Side-chain recognition between a minibinder and a DUF6076 protein

The target is a bacterial DUF6076 domain-containing protein, represented by this sequence: GHAPKKCRICGKWFLTTNARHTKYCGGYAPGDKLHRTCRQIGNLKGREQRELADDHPLKQIYEKRLNTINRYVKRGALDSDLAEVMKKLAKDKMLRAVSNVAYAKGAYEKEMEQATLMEEAKMKSR

The starting design is a minibinder of 66 residues: SKLLEEVKRNFAEYLQDYMDEGYNYYERTGDEKAYKEYQIDAKEMIAEFNEWLEANKEEIIAMDAQ

The predicted pose of the binder on its target:
């Protein structure tokens, strides 16, 4: 049967028969100038990221942050250039947390908070 | 429907975690502008979820009836 899951590209809920492994909806990505599907975009991004299991706790924090960053950009609350800096910082922090238990249990979650990450990105963009 | 209620519960937990993050940031920093952005984003999340849920609730209910 089908199960609901949230698309990692567009952030919308969708139904899938393979919830354990499916990360992307089959719909067209909003605003994509190449008219690509979320699945097409997600598969390309998967090659660029270090692959962790979908239910890995540290990865789940990272994916939640990406979804929030994208929503802020969509609403005009966050500049797209700054959003890209935030996404790079978030990925670097997740990779650090994977290899550093003290960081993972300590500062990782706070540093990944939307407002905290945004302030850090602003400082690094200056 | 069990599945429909589970979907609603999962969203409510996701939303609550986000609202708590915003409040904790405000308590820590006093940054009112950042806190208002959390509140605005939360309202948008609710609107998006309700729209999706309405569009898909019949399919979700049908899945549960199998």
């Amino acid at each position: 049967g089908h199960a609901p899951k949230k698309c990692r590209i567009c952030g919308k809920w969708f139904l899938t028969t393979n919830a354990r492994h499916t990360k992307y909806c089959g719909g067209y990505a909003p605003g994509d100038k190449l008219h690509r599907t979320c699945r097409q975009i997600g598969n390309l991004k998967g090659r660029e990221q270090r692959e962790l299991a979908d239910d890995h706790p540290l990865k789940q924090i990272y994916e939640k942050r990406l979804n929030t960053i994208n929503r802020y950009v969509k609403r005009g609350a966050l500049d797209s250039d700054l959003a890209e800096v935030m996404k790079k910082l978030a990925k670097d922090k997740m990779l650090r947390a994977v290899s550093n238990v003290a960081y993972a249990k300590g500062a990782y979650e706070k540093e990944m908070e939307q407002a905290t990450l945004m302030e850090e990105a602003k400082m690094k963009s200056r | 429907s069990k599945l429909l209620e589970e979907v609603k519960r999962n969203f409510a937990e996701y939303l609550q975690d986000y609202m708590d993050e915003g409040y904790n940031y405000y308590e820590r920093t006093g940054d009112e502008k950042a806190y208002k952005e959390y509140q605005i984003d939360a309202k948008e999340m609710i609107a998006e979820f309700n729209e999706w849920l309405e569009a898909n609730k019949e399919e979700i209910i049908a899945m549960d009836a199998q």

The binder lays two helices across the target. Its E21, D41 and E48 pair with basic residues of a target helix that presents K64, R65, R71, K74 and R75. Its Y25 and Y38 rest on a second helical patch around target A115, while its W52 meets strand residues P4, W13 and F14.

All structures and changes in binding described here are computed, not measured in a laboratory. Each trial alters the incumbent, the best design so far, and is compared with it. Replacements always refer to binder residues.

1. L3F leaves predicted binding about the same, and the starting design remains the incumbent. Near the beginning of the first helix, leucine rests against target P4, whereas phenylalanine only grazes target K12. The pose shifts, and binder E48, F49 and E59 lose their respective contacts with target K74, W13 and L15, apparently at little net cost.

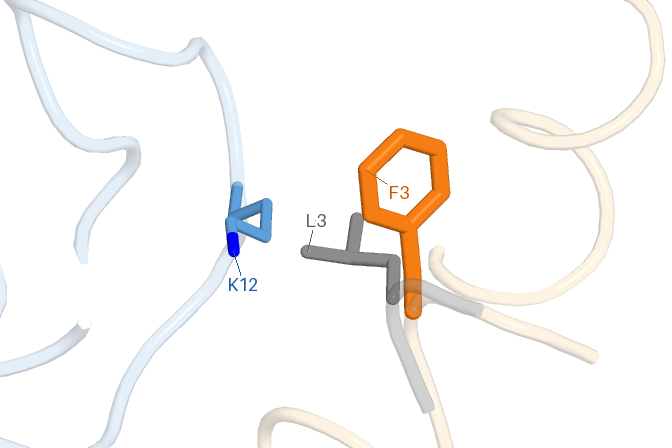
L3F is shown near target K12, with the old side chain in gray, the new one in orange and the target in blue. Each close-up shows one of several predicted models, with close polar atoms joined by dashes; the description keeps to bonds found in a majority of the models.

2. E21K/M63D is predicted to bind far worse. Binder E21, in the first helix, forms a salt bridge with target R65, touches E113 and hydrogen-bonds to the Q114 backbone. Binder M63, late in the second helix, lies against target H2 and A3. The variant has no reliable pose. Repulsion between the new lysine and R65 is plausible, but either replacement could contribute.

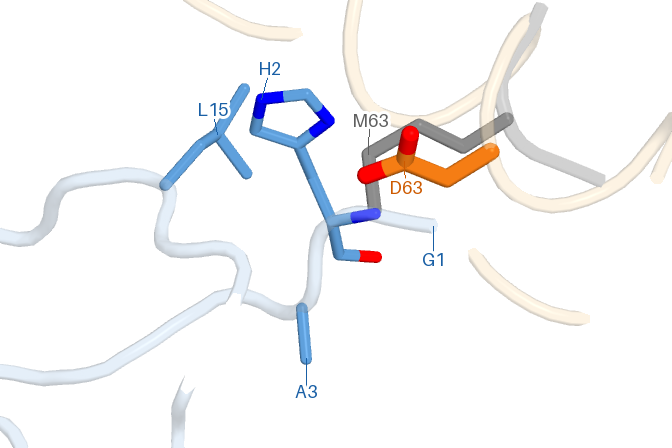
M63D is shown with target G1, H2, A3 and L15.

3. E37Q/E44S comes out far behind in the prediction. In the incumbent, these second-helix glutamates lean on target Y72 and R75, respectively. Removing both charges may weaken attraction to the basic target helix, although the variant cannot be placed well enough to show what changes.

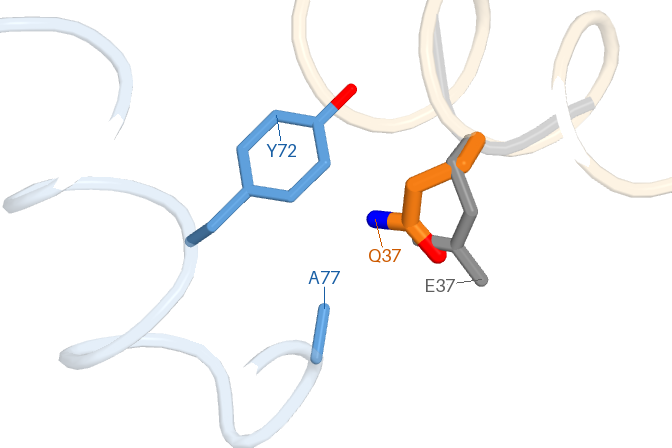
E37Q appears beside target Y72 and A77.

4. Y38E is expected to reduce affinity sharply. From the second helix, the tyrosine lies against target Q114 and A115 and hydrogen-bonds to their backbone. No dependable pose emerges with glutamate, which probably lacks both the reach and the broad ring surface that this patch accommodates.

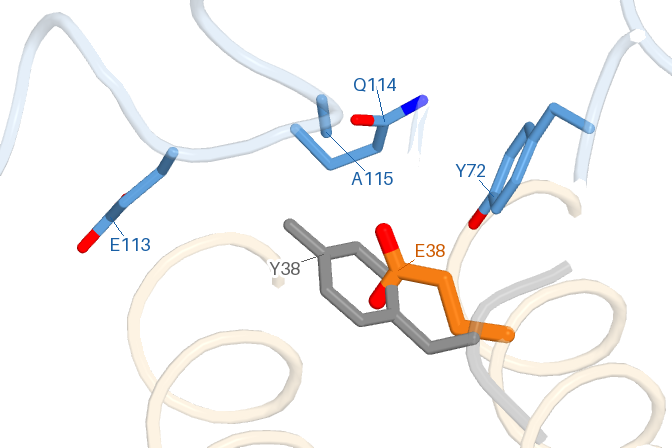
Target Y72, E113, Q114 and A115 are drawn around Y38E.

5. E21I/E59P underperforms badly in silico, leaving the binder's placement uncertain. Isoleucine cannot reproduce the salt bridge from binder E21 to target R65. Proline replaces a glutamate that touches target L15 and, having no backbone amide hydrogen, may also distort the second helix.

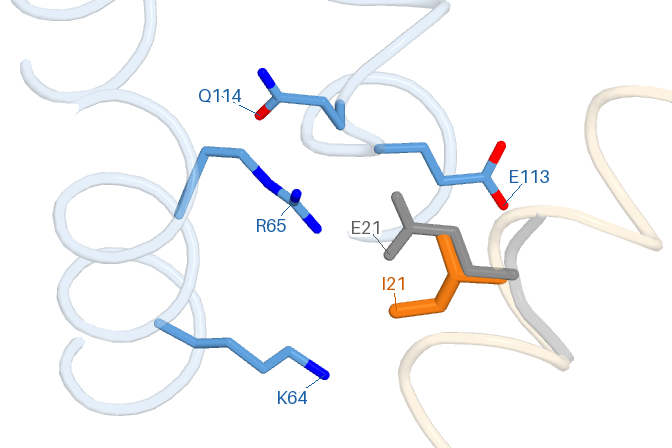
E21I is shown with target K64, R65, E113 and Q114.

6. Y18K/E37V is predicted to be very harmful. Binder Y18, in the first helix, contacts target T68 and hydrogen-bonds to Y72, the ring that binder E37 also touches. The pair thus alters two neighbours of Y72 and brings positive charge toward target K64 and R65. Without a trustworthy pose, both explanations remain inferences.

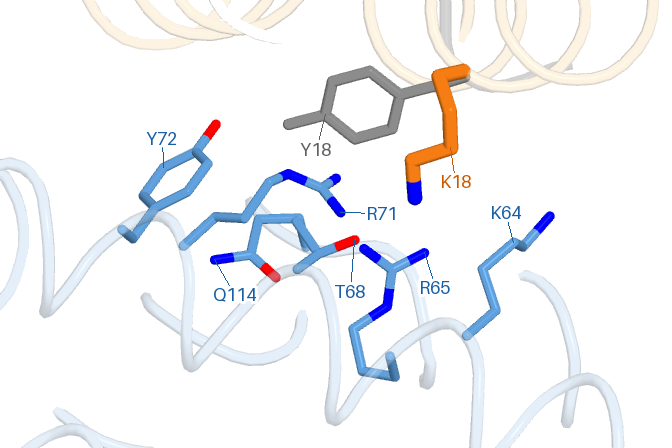
Y18K appears among target K64, R65, T68, R71, Y72 and Q114.

7. With E21P/D41E, the design is predicted to bind much worse. Binder D41, in the second helix, forms salt bridges with target R71 and R75 and sits against Y72. Glutamate keeps the charge but extends it farther, while proline at binder position 21 removes a carboxylate and may bend the first helix. The modelled complex is too uncertain to separate these effects.

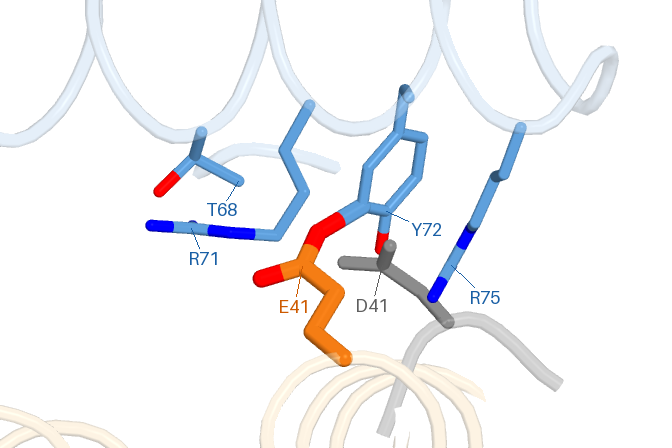
D41E is drawn with target T68, R71, Y72 and R75.

8. R28E/D41N comes out behind in the prediction. Binder R28, in the first helix, pairs with target E113 but lies close to the like charge of target K110; E28 pairs with K110 instead. Binder N41 still touches target R71 and Y72 but loses the salt bridges to R71 and R75, which may outweigh any relief at position 28. Elsewhere, binder E48 switches from target K74 to R71, and contacts with target T116 and A3 lapse.

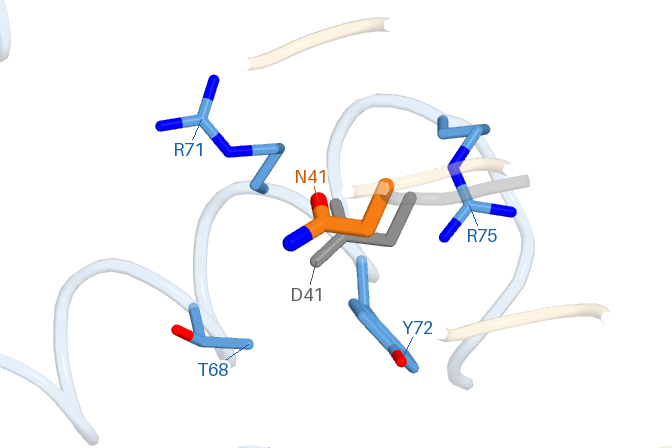
D41N is shown beside target T68, R71, Y72 and R75.

9. E21L/Y25E is expected to reduce affinity greatly, and no clear binding arrangement is found. Leucine offers no charge to target R65. One helical turn along, binder Y25 normally covers target A115 and T116, and glutamate would exchange that aromatic surface for an acid near target E113 and E119.

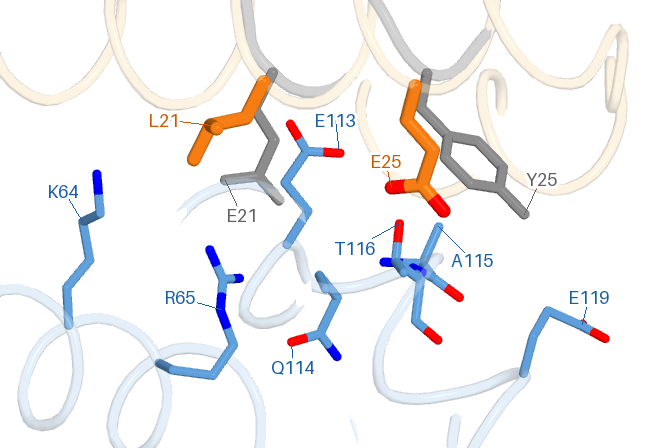
E21L and Y25E appear with target K64, R65, E113, Q114, A115, T116 and E119.

10. L3M/E21D falls far behind in the prediction. Both replacements are conservative: methionine keeps a hydrophobic side chain where leucine meets target P4, and aspartate keeps the charge that pairs with target R65. Yet the pose becomes unreliable. Since binder position 3 tolerates phenylalanine, the shorter reach of aspartate is the likelier cause, though it is not isolated.

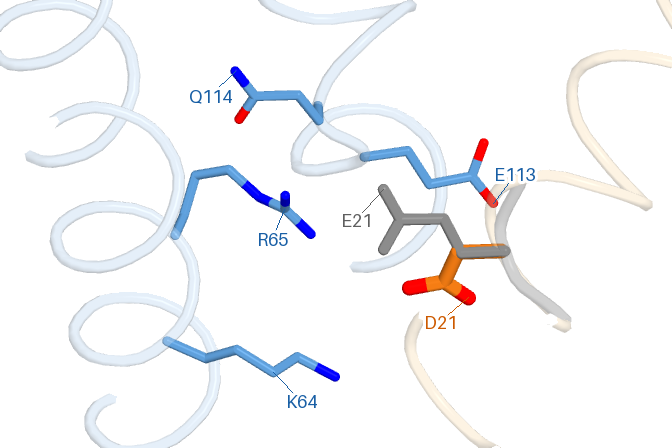
Target K64, R65, E113 and Q114 are drawn around E21D.

11. E37F/M63N underperforms in silico. Phenylalanine keeps the contact with target Y72 and adds A77, but asparagine makes no lasting contact where methionine meets target H2 and A3. Binder Y38 also loses its packing against target Q114, while binder R28 no longer holds its charge close to target K110. The local gains seem too small to repay the losses.

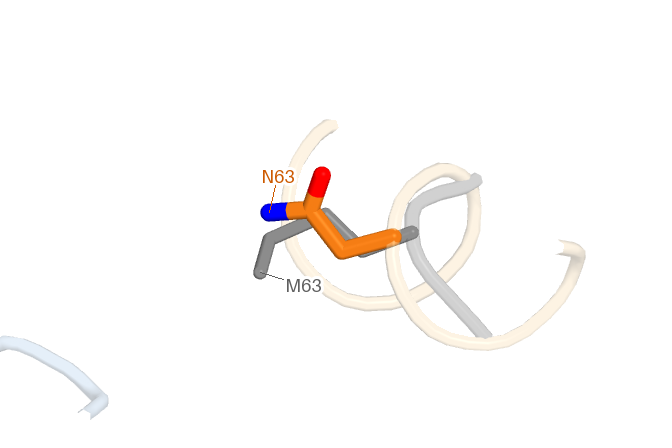
M63N is shown with no target residue near enough to be drawn.

12. L3F/Y25E is predicted to bind far worse, with no well-defined pose. Because L3F alone makes little difference in trial 1, the result points to Y25E. The likely reason is loss of the ring against target A115 and T116, perhaps compounded by repulsion from nearby target glutamates.

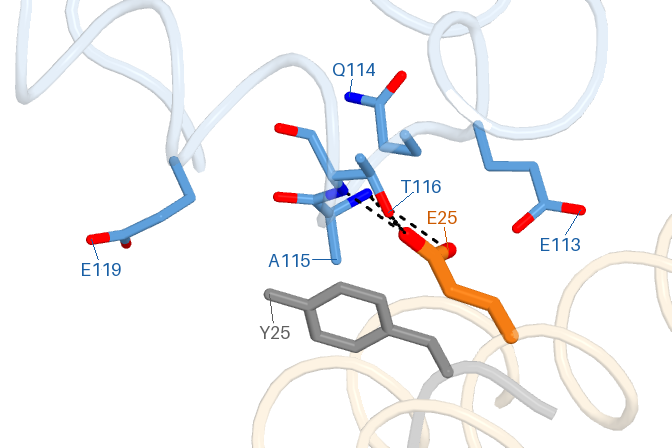
Y25E appears with target E113, Q114, A115, T116 and E119.

13. E21Q/E37W is predicted to be strongly harmful. Glutamine has the length of binder E21 and can form hydrogen bonds, but it cannot make a salt bridge with target R65. Tryptophan adds considerable bulk beside target Y72. Lost charge and crowding are both plausible, and the uncertain pose cannot distinguish them.

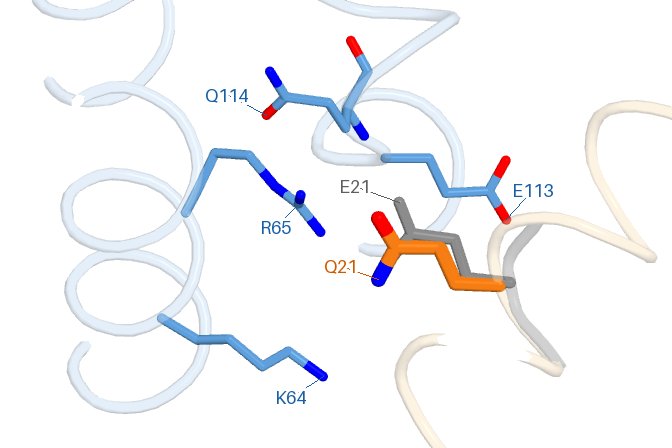
E21Q is shown near target K64, R65, E113 and Q114.

14. M45W underperforms by a wide margin in silico. The second-helix methionine lies against target R71, itself a salt-bridge partner of binder D41. The variant gives no dependable pose, but a rigid indole may well crowd a site that a slender, flexible side chain can fit.

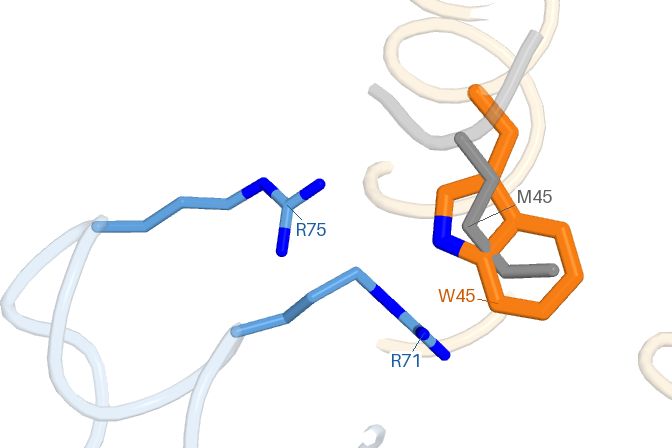
M45W is drawn beside target R71 and R75.

15. Y14L is expected to reduce affinity severely. This first-helix tyrosine links separate parts of the target, hydrogen-bonding to K6 while resting on K64. Leucine has neither the hydroxyl nor the flat ring, and the binder's placement becomes doubtful. Hydrophobic character alone appears insufficient here.

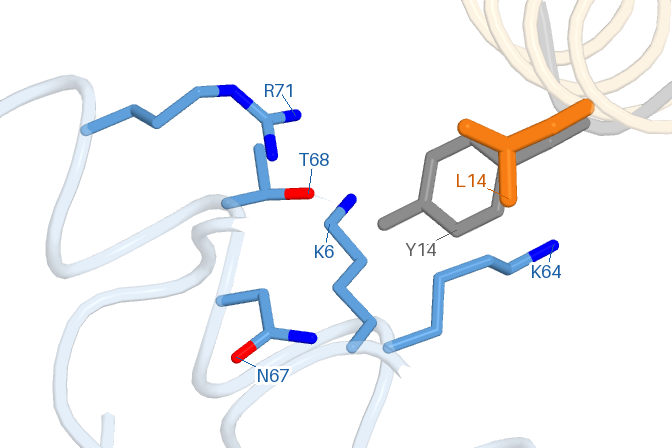
Y14L appears among target K6, K64, N67, T68 and R71.

16. E21V/W52Y comes out far behind in the prediction and yields no credible pose. Binder W52, in the second helix, nestles against target P4, W13 and F14 and hydrogen-bonds to the W13 backbone. Tyrosine offers a smaller ring with a differently placed donor. Valine also removes the pairing with target R65, so the loss cannot be assigned to one position.

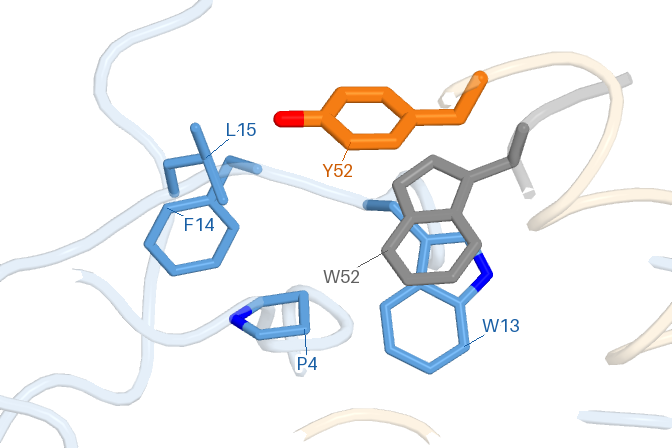
W52Y is shown with target P4, W13, F14 and L15.

17. Y18F/E21Y is predicted to bind much worse. Phenylalanine lacks the hydroxyl that binder Y18 offers to target Y72, and tyrosine at position 21 puts a large neutral ring in place of the acid facing target R65. With the complex poorly defined, their separate contributions are unknown.

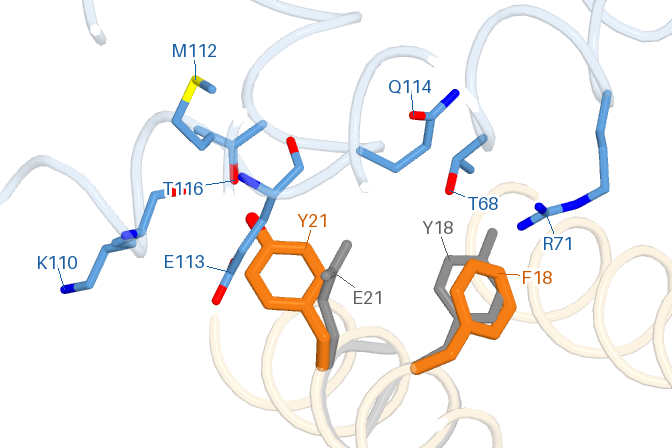
Y18F and E21Y are drawn with target T68, R71, K110, M112, E113, Q114 and T116.

18. Y18E is predicted to bind better and becomes the incumbent. In place of the tyrosine's contacts with target T68 and Y72, glutamate lies along target K64 and forms salt bridges with K64 and R65. This charge complementarity seems to outweigh the further loss of contacts from binder Y25, E48 and E59 to target T116, K74 and L15, respectively. It also fits the result with lysine in trial 6, although a second replacement is present there.

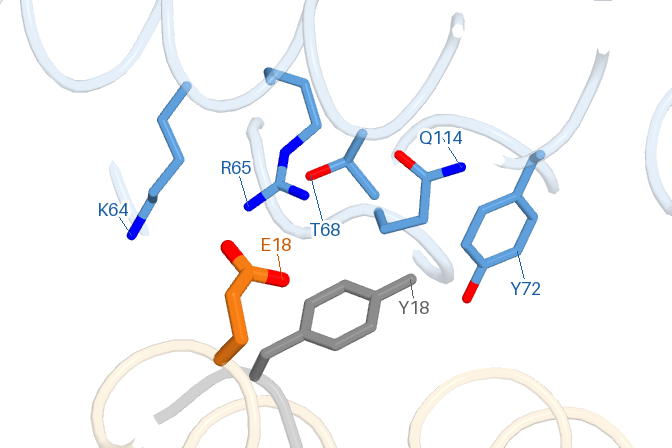
Y18E appears with target K64, R65, T68, Y72 and Q114.

19. E44Q/E59W, added to the incumbent carrying Y18E, comes out ahead in the prediction, and both replacements are kept. Before the change, binder E44 touches target R75 and forms a salt bridge with it. Glutamine instead lies against both R71 and R75, hydrogen-bonding to R75 and to the R71 backbone, and binder E48 regains its salt bridge with target K74. Neither residue at binder position 59 holds a steady contact. The contacts therefore suggest Q44 as the source of the gain, but no variant isolates it.

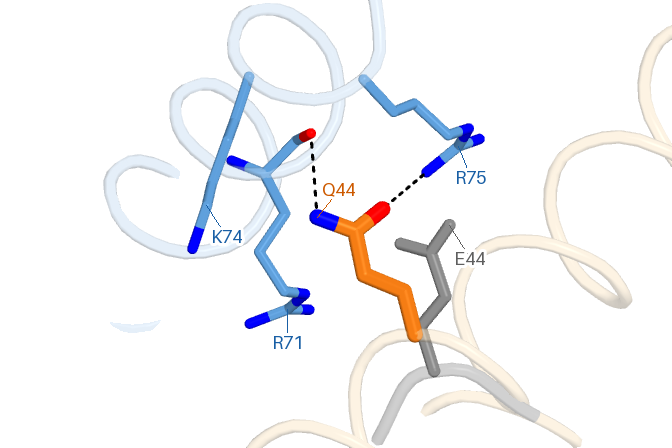
E44Q is shown beside target R71, K74 and R75.

The best design overall carries Y18E/E44Q/E59W and is predicted to bind far better than the starting design, with a confidently modelled interface. Its sequence is: SKLLEEVKRNFAEYLQDEMDEGYNYYERTGDEKAYKEYQIDAKQMIAEFNEWLEANKEWIIAMDAQ

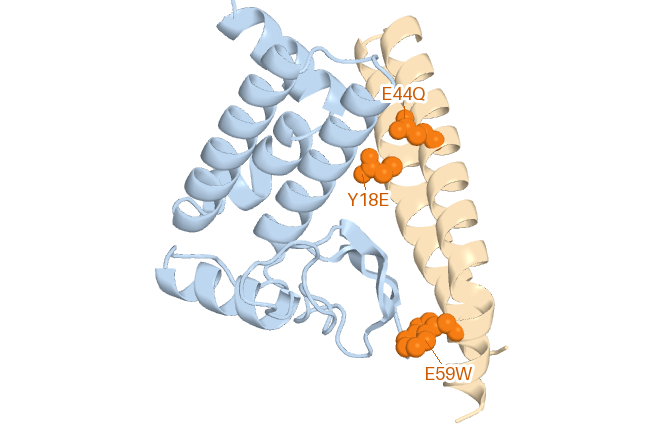
The whole final complex shows the target in pale blue and the binder in pale orange, with the side chains from Y18E/E44Q/E59W as orange spheres.

Against this target, the predictions favor well-placed acids along the basic helix. In the final model, binder D17, E18 and E21 engage the target's K64 and R65 patch, binder D41 bridges target R71 and R75, and binder E37 and E48 pair with target R75 and K74, respectively. Evidence is most direct for E18. Every variant that alters E21 or D41 falls behind, though always alongside another replacement. Charge is not required everywhere, since a neutral amide at binder position 44 can reach both backbone and side chain of the target.

Around these charges, the predictions favor tyrosines at binder positions 14, 25 and 38, the first against target K64 and the others on the patch around target A115. They prefer flexible methionine to tryptophan at binder position 45, and less conclusively support W52 against target W13. Binder position 3 tolerates phenylalanine, and W59 has no evident interface role. The changes to avoid are acids at binder positions 25 and 38, leucine at 14, a bulky ring at 45 and, more tentatively, any departure from E21 or D41 or a positive charge facing target K64 and R65.